# Nanobody mutations against an IF5A domain protein

The target was the translation elongation factor IF5A C-terminal domain-containing protein from Tylenchina.

Target sequence: MDVPVVKRKEYQLLSINDDSYVSLMDLDTCETKDDLKLPEGQLGDEIKQAFEKDESSISLAVVAACGEEAILGWKTMTK

Starting nanobody, numbered sequentially along the chain: EVQLQASGGGLVQPGGSLRLSCAASGITSHIYATSWYRQAPGKQREVVATIYSHGATRYQDSVEGRFTISRDMAKNTVYLQMNSLKPEDTAVYFCNARRYKYGPQDYWGQGTQVTVSS

Co-folded model of the target and the binder:
């Protein structure tokens, strides 16, 4: 039984758009990415609240597997 | 609103050095990239160096190895150390800060003149 390849990358959250899509910056390549939606439920609510709270920058953990990508976590970034 | 103040330009001989400063004030949160651009007379403005909020740097090929972009987080200031200057580096240098909301939002400082001449 083959184990699927799982890739995890950190992105800086740049903006949350009205249609719930997010704009991210890849922390390795510095390229922007606009094709993911904020997760539904508590995780998405926490991300929105953290991003809007103040001057804190946050990063999102994005996991890719089997041709799908998902935002699975967040944390504050050092200034 | 972000305000940028560029300084440090001047006249220098070939092979000399200058350090440019770009001080940011106002609401500086969520700036993800700060860049130095330059524009020589009759030419298009071009990016010279960029520093990103997480510390990564990128350089135009013609200046890599000679110029170093850095920042002082406590002073909200980005520097461009320019070594081994050549006459072709003569230009007005501008600092730029970028935020991203439905696309990049650019803020520009006033230019500072760098002249490399014997």
């Amino acid at each position: 039984m083959d184990v699927p390849v799982v890739k995890r990358k950190e992105y800086q959250l740049l903006s949350i758009n009205d249609d719930s899509y997010v704009s991210l910056m890849d922390l390795d390549t510095c390229e922007t990415k606009d094709d993911l939606k904020l997760p539904e439920g508590q995780l998405g609510d926490e991300i929105k609240q953290a991003f809007e709270k103040d001057e804190s920058s946050i990063s999102l953990a994005v996991v890719a597997a089997c041709g799908e990508e998902a935002i699975l976590g967040w944390k504050t970034m050092t200034k | 609103e972000v305000q940028l103040q560029a300084s440090g330009g001047g006249l220098v001989q070939p092979g000399g050095s200058l350090r440019l400063s770009c001080a940011a004030s106002g609401i500086t949160s969520h700036i993800y990239a700060t860049s130095w651009y330059r524009q020589a007379p009759g030419k298009q403005r071009e990016v010279v160096a960029t520093i990103y909020s997480h510390g990564a740097t990128r350089y135009q090929d013609s200046v890599e190895g000679r110029f170093t972009i850095s920042r002082d987080m406590a002073k909200n200031t980005v520097y461009l150390q320019m070594n081994s200057l050549k006459p072709e580096d003569t230009a007005v240098y501008f600092c730029n800060a970028r935020r991203y909301k439905y696309g990049p939002q650019d803020y520009w400082g006033q230019g500072t003149q760098v002249t490399v001449s014997s």

All structures and binding effects described here were predicted by computation, and none were measured.

## CDR2 and the aromatic side chains of CDR1 and CDR3

The first mutant, H54F+R99S+Q105E, underperformed in silico against the starting nanobody, which served as the initial template. H54 in CDR2 had rested against the target's loop residue L27 and hydrogen-bonded to its backbone, a bond that a phenylalanine side chain cannot make. The CDR3 residues R99 and Q105 had no consistent contact with the target. The mutant could not be placed reliably, so its new contacts were unknown.

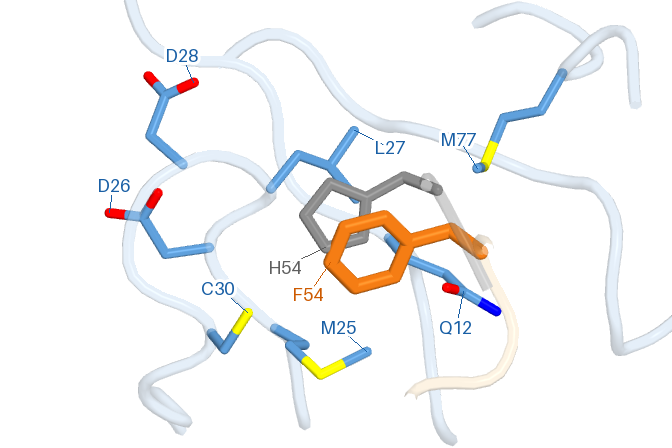
H54F near target Q12, M25, L27 and C30, with the old side chain in gray, the new one in orange and target residues in blue. Throughout, dashed lines are the polar contacts of just the one model drawn; the text follows the consensus of the predictions, so the two can differ.

With Y32S+S53A+Y100R, predicted affinity decreased sharply. Y32 in CDR1 had covered target L14 and M25, and S53 in CDR2 had hydrogen-bonded to target Q12. Y100 in CDR3 had lain against target L14, S23 and T32, with a hydrogen bond to D34. Two rings and the serine hydroxyl disappeared at once, and no dependable complex was modelled, so the loss could not be traced to one mutation.

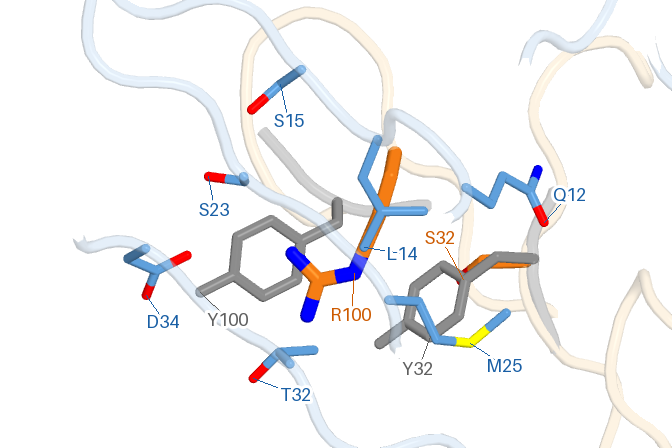
Y100R and Y32S near target L14, M25 and D34, with the mutant superposed on the template's pose.

Y100F+K101R+Y102L, all in CDR3, was computed to be highly unfavorable. Phenylalanine kept the ring at position 100 but lacked the hydroxyl for bonding to target D34. K101 had touched target S15 and Y102 had touched N17. The binding mode became uncertain, leaving it unclear whether arginine and leucine could suit these polar neighbors.

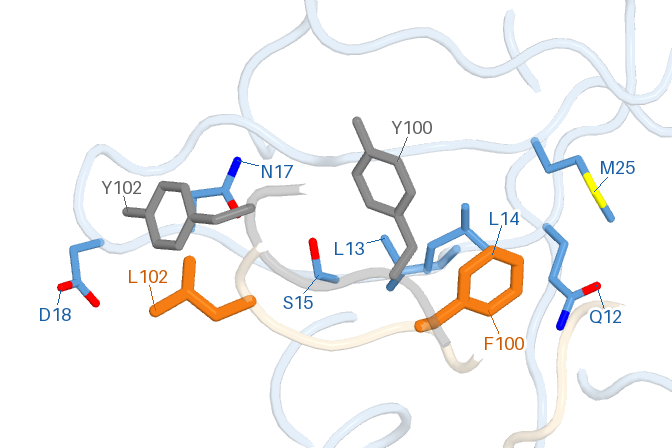
Y100F and Y102L near target L14, S15 and N17, with the mutant superposed on the template's pose.

The CDR2 mutant Y52F+H54F was inferior to the template by the score. Y52 had sat against the sulfur-containing strand residues M25 and C30 of the target, good partners for an aromatic ring. Both positions stayed aromatic but lost their polar groups, including the one that bonded to the backbone of target L27. The predicted arrangement was too doubtful to interpret.

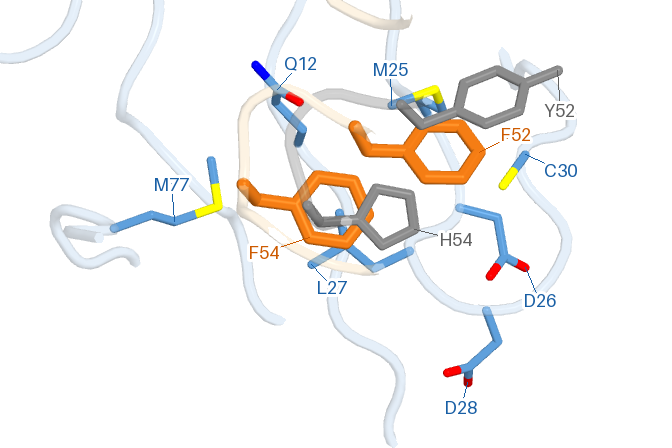
H54F and Y52F near target M25, L27 and C30.

Y52I+K101L also lowered predicted affinity. A branched side chain replaced the flat ring facing target M25 and C30, and a greasy leucine replaced the lysine beside target S15. Either could have fitted poorly, but there was no trustworthy model in which to check.

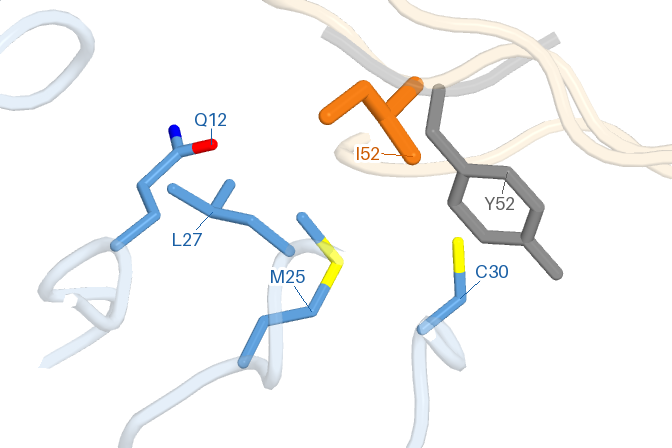
Y52I near target M25, L27 and C30.

S53Y+Y102K outperformed the template in silico and took its place. Position 53 exchanged a hydrogen bond to target Q12 for ring contacts with the target's loop residues S57 and M77. Position 102 gave up its contact with target N17 and formed a salt bridge with D18. Greater buried surface and complementary charge were both plausible sources of the gain.

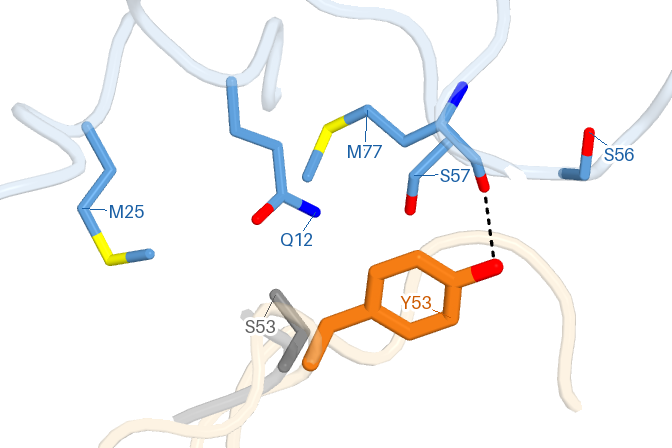
S53Y near target Q12, S57 and M77.

## CDR2 and its neighbors at positions 30 and 101

On this template, H54M alone caused a large decrease in predicted affinity, and the nanobody no longer had a well-defined placement. Methionine could in principle have offered a hydrophobic surface to target L27, but it was a poor substitute for histidine as a partner for that residue's backbone.

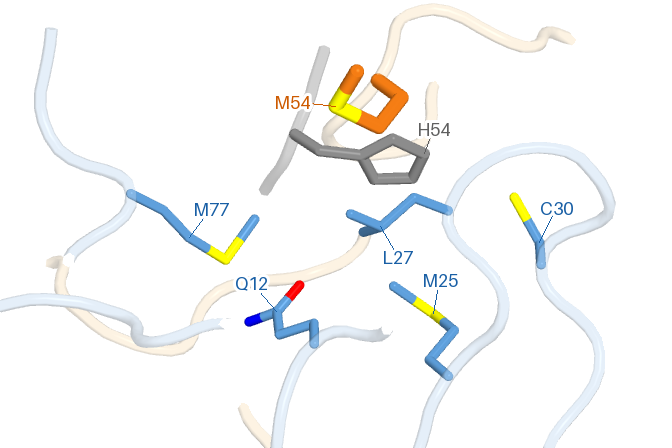
H54M near target M25, L27 and C30.

H54F by itself was likewise far inferior by the score, with no reliable complex. Phenylalanine preserved a flat ring next to target L27 but had no ring nitrogens. Together with the methionine result, this suggested that the backbone hydrogen bond, or histidine's compact shape, mattered more here than hydrophobicity.

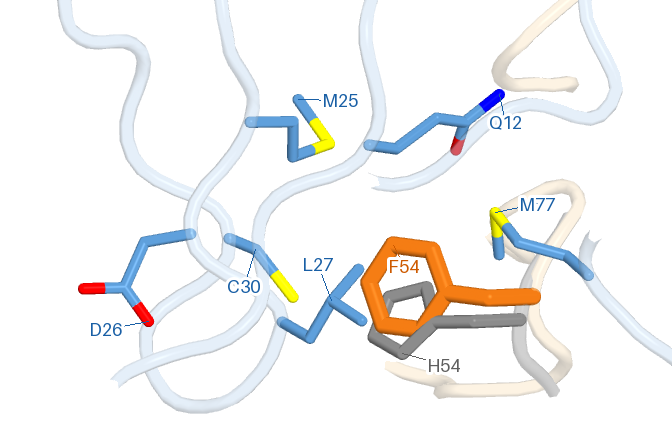
H54F near target M25, D26 and L27.

Predicted affinity increased greatly with K101H, and this mutant became the template. The lysine in CDR3 had only grazed target S15, and the histidine made similarly light contact with S15, I16 and N17. Next door, the backbone of binder Y100 gained a hydrogen bond to target S15. The shorter, mostly neutral side chain may have let the loop settle against the target's strand, although these modest changes did not fully explain so large an effect.

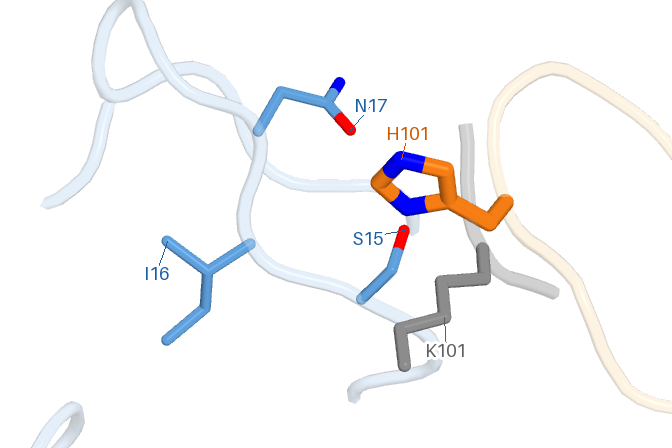
K101H near target S15, I16 and N17.

H30Y+Y52L underperformed badly in silico. H30 in CDR1 had leaned on F51 in a helix of the target, while Y52 had covered target M25 and C30. The mutant enlarged the first ring and removed the second. No convincing binding mode emerged to show which change was harder to accommodate.

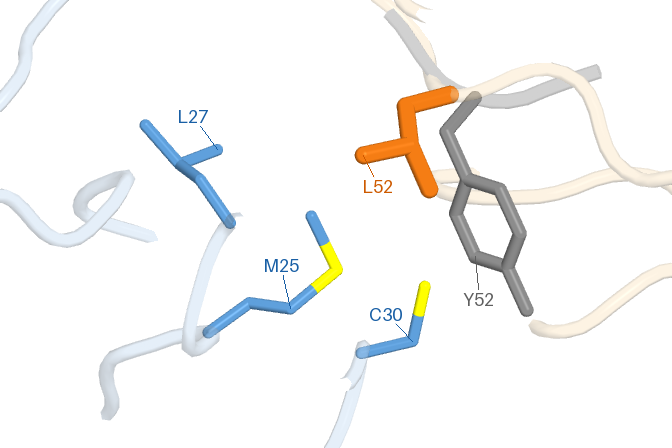
Y52L near target M25, L27 and C30.

Y53S+H54F was computed to be strongly unfavorable, and its structure with the target was uncertain. Returning to serine removed a ring that by then touched target Q12, S57 and M77. The mutant also lost the histidine that bonded to target L27. Since H54F had been very costly alone, the result said little about position 53.

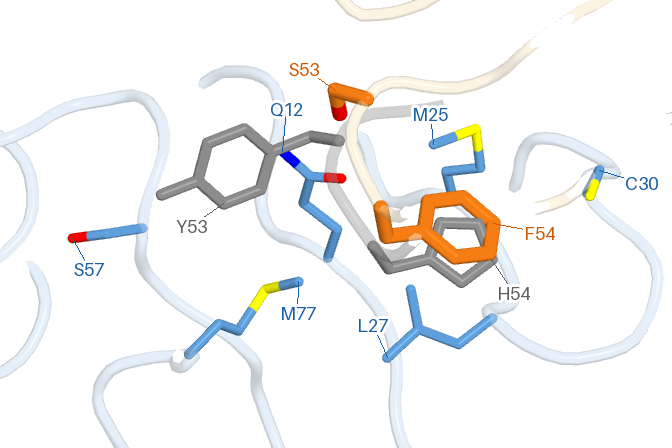
H54F and Y53S near target Q12, L27, S57 and M77.

The single mutation H30Y decreased predicted affinity steeply. The tyrosine lay against the target's loop residue E55 instead of F51, and other contacts shifted too. Binder Y53 lost touch with target Q12. Binder Y100 lost its backbone hydrogen bond to target S15 and its contact with T32, though it gained packing against S15 and a hydrogen bond to S23. In this template, the larger ring appeared to disturb the fit well beyond CDR1.

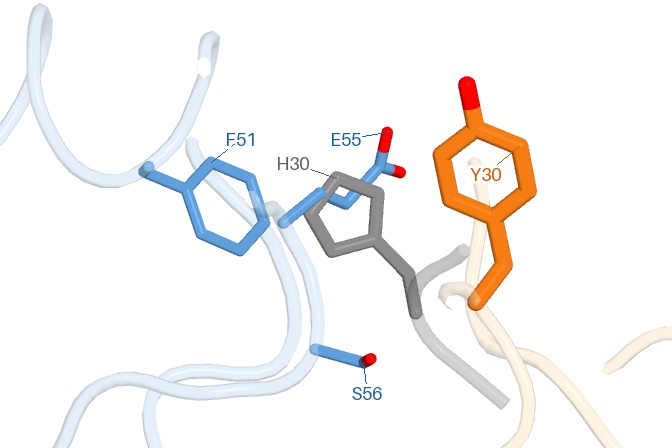
H30Y near target F51, E55 and S56.

Y53S+R58K+H101K was inferior by the score. S53 recovered its hydrogen bond to target Q12 but gave up the ring contacts with S57 and M77, and K101 lay against target S15 and N17. In CDR2, R58 had merely brushed target D28, T29 and C30, whereas K58 hydrogen-bonded to the T29 backbone and rested against C30. Binder H54, Y100 and K102 also picked up contacts with target M25, D34 and N17, respectively. These additions apparently did not offset undoing the earlier changes at positions 53 and 101.

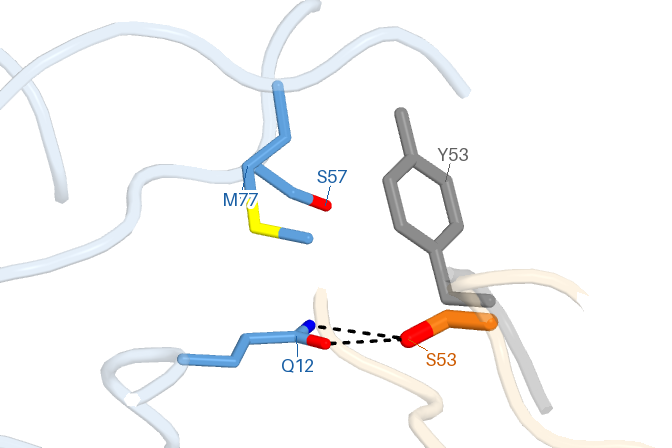
Y53S near target Q12, S57 and M77.

## CDR1, the CDR2 tyrosines and position 100

Y100W was computed to be very unfavorable. The tyrosine had fitted among target L14, S23 and T32, with hydrogen bonds to S15 and D34. Tryptophan is bulkier and carries its polar group in a different place, so it may not have matched this site. The model was too uncertain to confirm that.

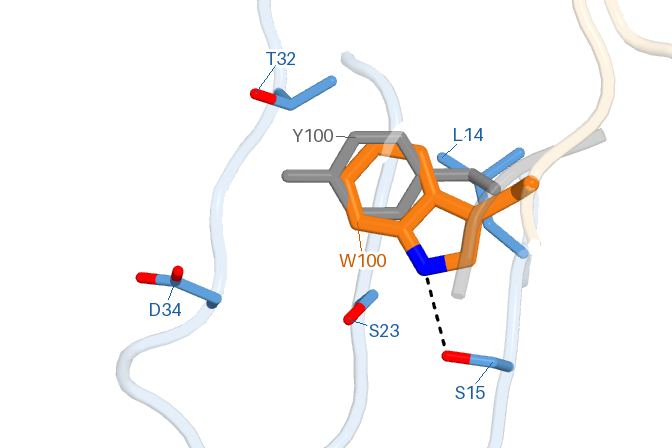
Y100W near target L14, S15, S23, T32 and D34.

Predicted affinity fell markedly for Y32T+Y53W+Y100L, which could not be positioned with confidence. The mutant removed both rings that had touched target L14, at binder positions 32 and 100, and enlarged the ring beside target Q12, S57 and M77. Leucine also could not reproduce the hydrogen bond to target D34. The separate effects remained unresolved.

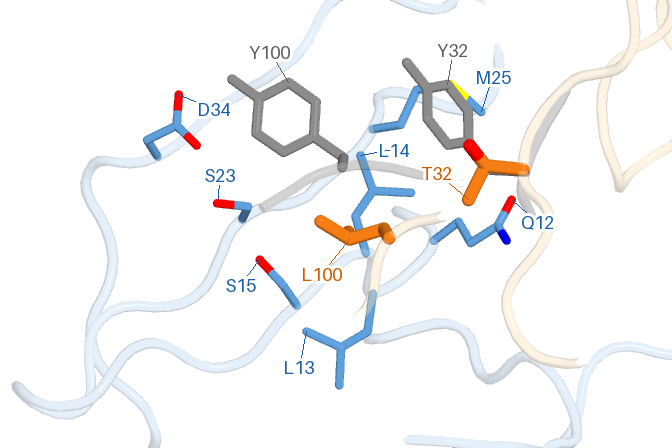
Y100L and Y32T near target L14, M25 and D34, with the mutant superposed on the template's pose.

S29L+H54F fell far short of the template in silico and yielded no credible complex. S29 in CDR1 had made no persistent target contact. Losing the histidine at target L27 was probably enough to account for the result, so little was learned about leucine at position 29.

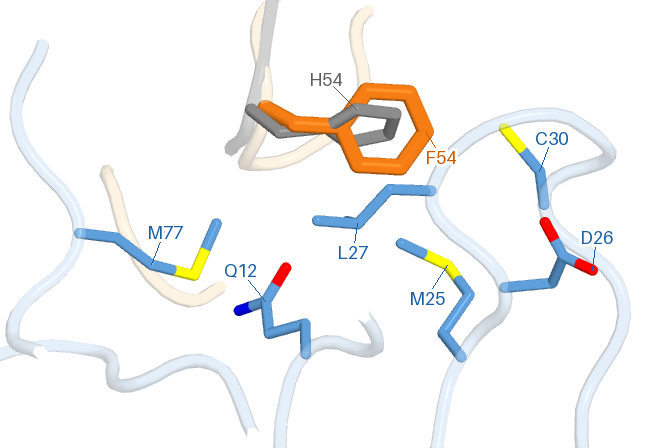
H54F near target M25, L27 and C30, with the mutant superposed on the template's pose.

H30Y+Y32D+R58K was superior by the score and was carried forward as the template. Y30 left target F51 for S56 and S57, and position 32 traded its cover of target L14 and M25 for a hydrogen bond to Q12. K58 again bonded to the backbone of target T29 and touched C30. The target's loop residue D54 became a new anchor, with binder S29 hydrogen-bonding to its backbone and side chain and binder R99 forming a salt bridge to it. In exchange, binder Y53 lost contact with target Q12, and binder Y100 lost its backbone bond to target S15 and its contact with S23.

H30Y had been very unfavorable alone, so its effect seemed to depend on its companions. The smaller residue at position 32 may have allowed the nanobody to reseat, but no mutant isolated that contribution.

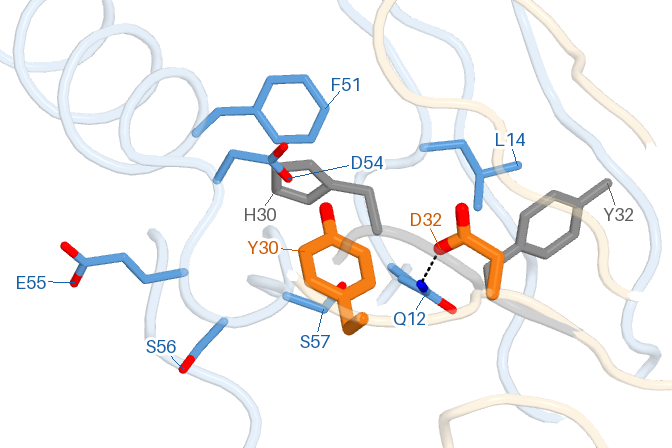
H30Y and Y32D near target Q12, F51, D54, S56 and S57, with the template superposed on the mutant's pose.

Y52M+Y53M decreased predicted affinity substantially and left the binding mode unresolved. Y52 had still covered target M25 and C30, and Y53 had lain against target S57, M77 and K79. Methionines retained hydrophobic character, but flexible chains probably could not replace the broad, rigid faces of this pair of rings.

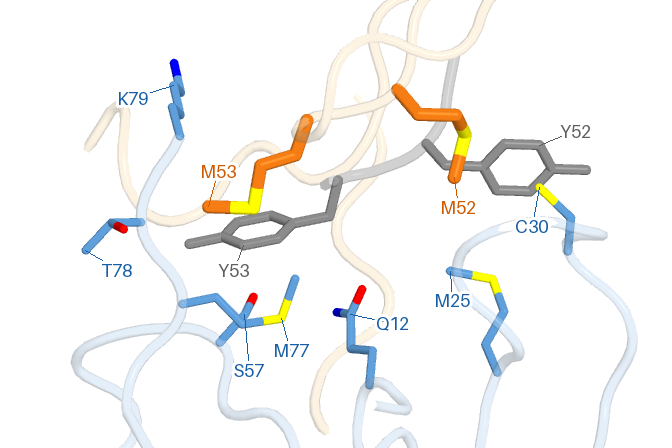
Y53M and Y52M near target M25, C30, S57, M77 and K79.

Y100F underperformed the template in silico. In the reseated complex, the tyrosine's only steady partner had been target L14, and phenylalanine kept that contact. The contacts therefore did not explain why removing the hydroxyl was costly.

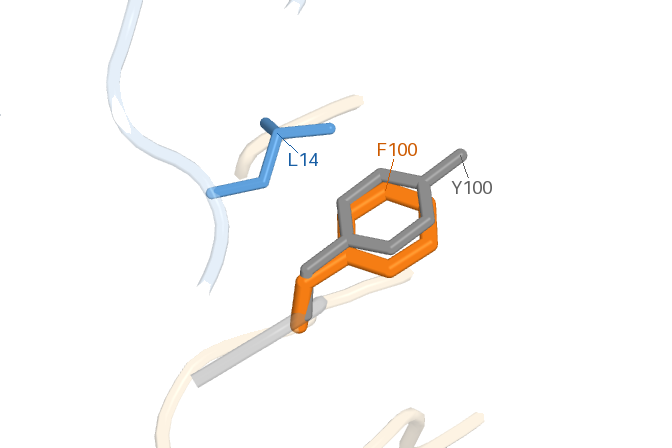
Y100F near target L14.

## The interface as a whole

The best design overall carried H30Y+Y32D+S53Y+R58K+K101H+Y102K. It was far superior to the starting nanobody by the score, and its interface was modelled with confidence.

Final sequence: EVQLQASGGGLVQPGGSLRLSCAASGITSYIDATSWYRQAPGKQREVVATIYYHGATKYQDSVEGRFTISRDMAKNTVYLQMNSLKPEDTAVYFCNARRYHKGPQDYWGQGTQVTVSS

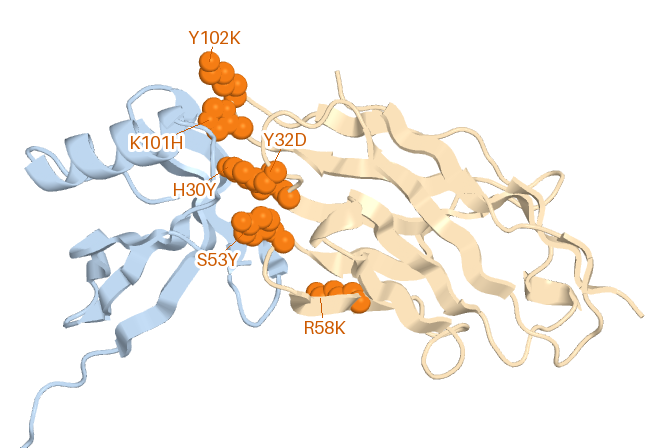
The whole final complex, with the target in pale blue, the nanobody in pale orange and the side chains that differ from the start as orange spheres.

The predictions favored a CDR2 that combined aromatic packing with hydrogen bonds to the target's backbone. Binder H54 at target L27 had the clearest support, since both nonpolar replacements were very unfavorable alone. Y52 covered target M25 and C30, Y53 met target S57, M77 and K79, and K58 reached the backbone of target T29. Every mutant that replaced either tyrosine did worse, though each also carried other changes.

In CDR3, the predictions favored tyrosine at position 100, against target L14, over both tryptophan and phenylalanine. They favored histidine over lysine at position 101. In the final model, H101 had shifted to lie against target F51 and D54 and hydrogen-bond to the F51 backbone. The earlier salt bridge from binder K102 to target D18 was not among the final contacts, so its value remained uncertain.

Around CDR1, the favored arrangement was polar. Binder S29 and R99 engaged target D54, the small acidic D32 hydrogen-bonded to target Q12, and Y30 lay against target S56 and S57. The predictions argued against introducing Y30 on its own, making position 54 nonpolar, or exchanging the tyrosines at 52, 53 and 100 for aliphatic side chains.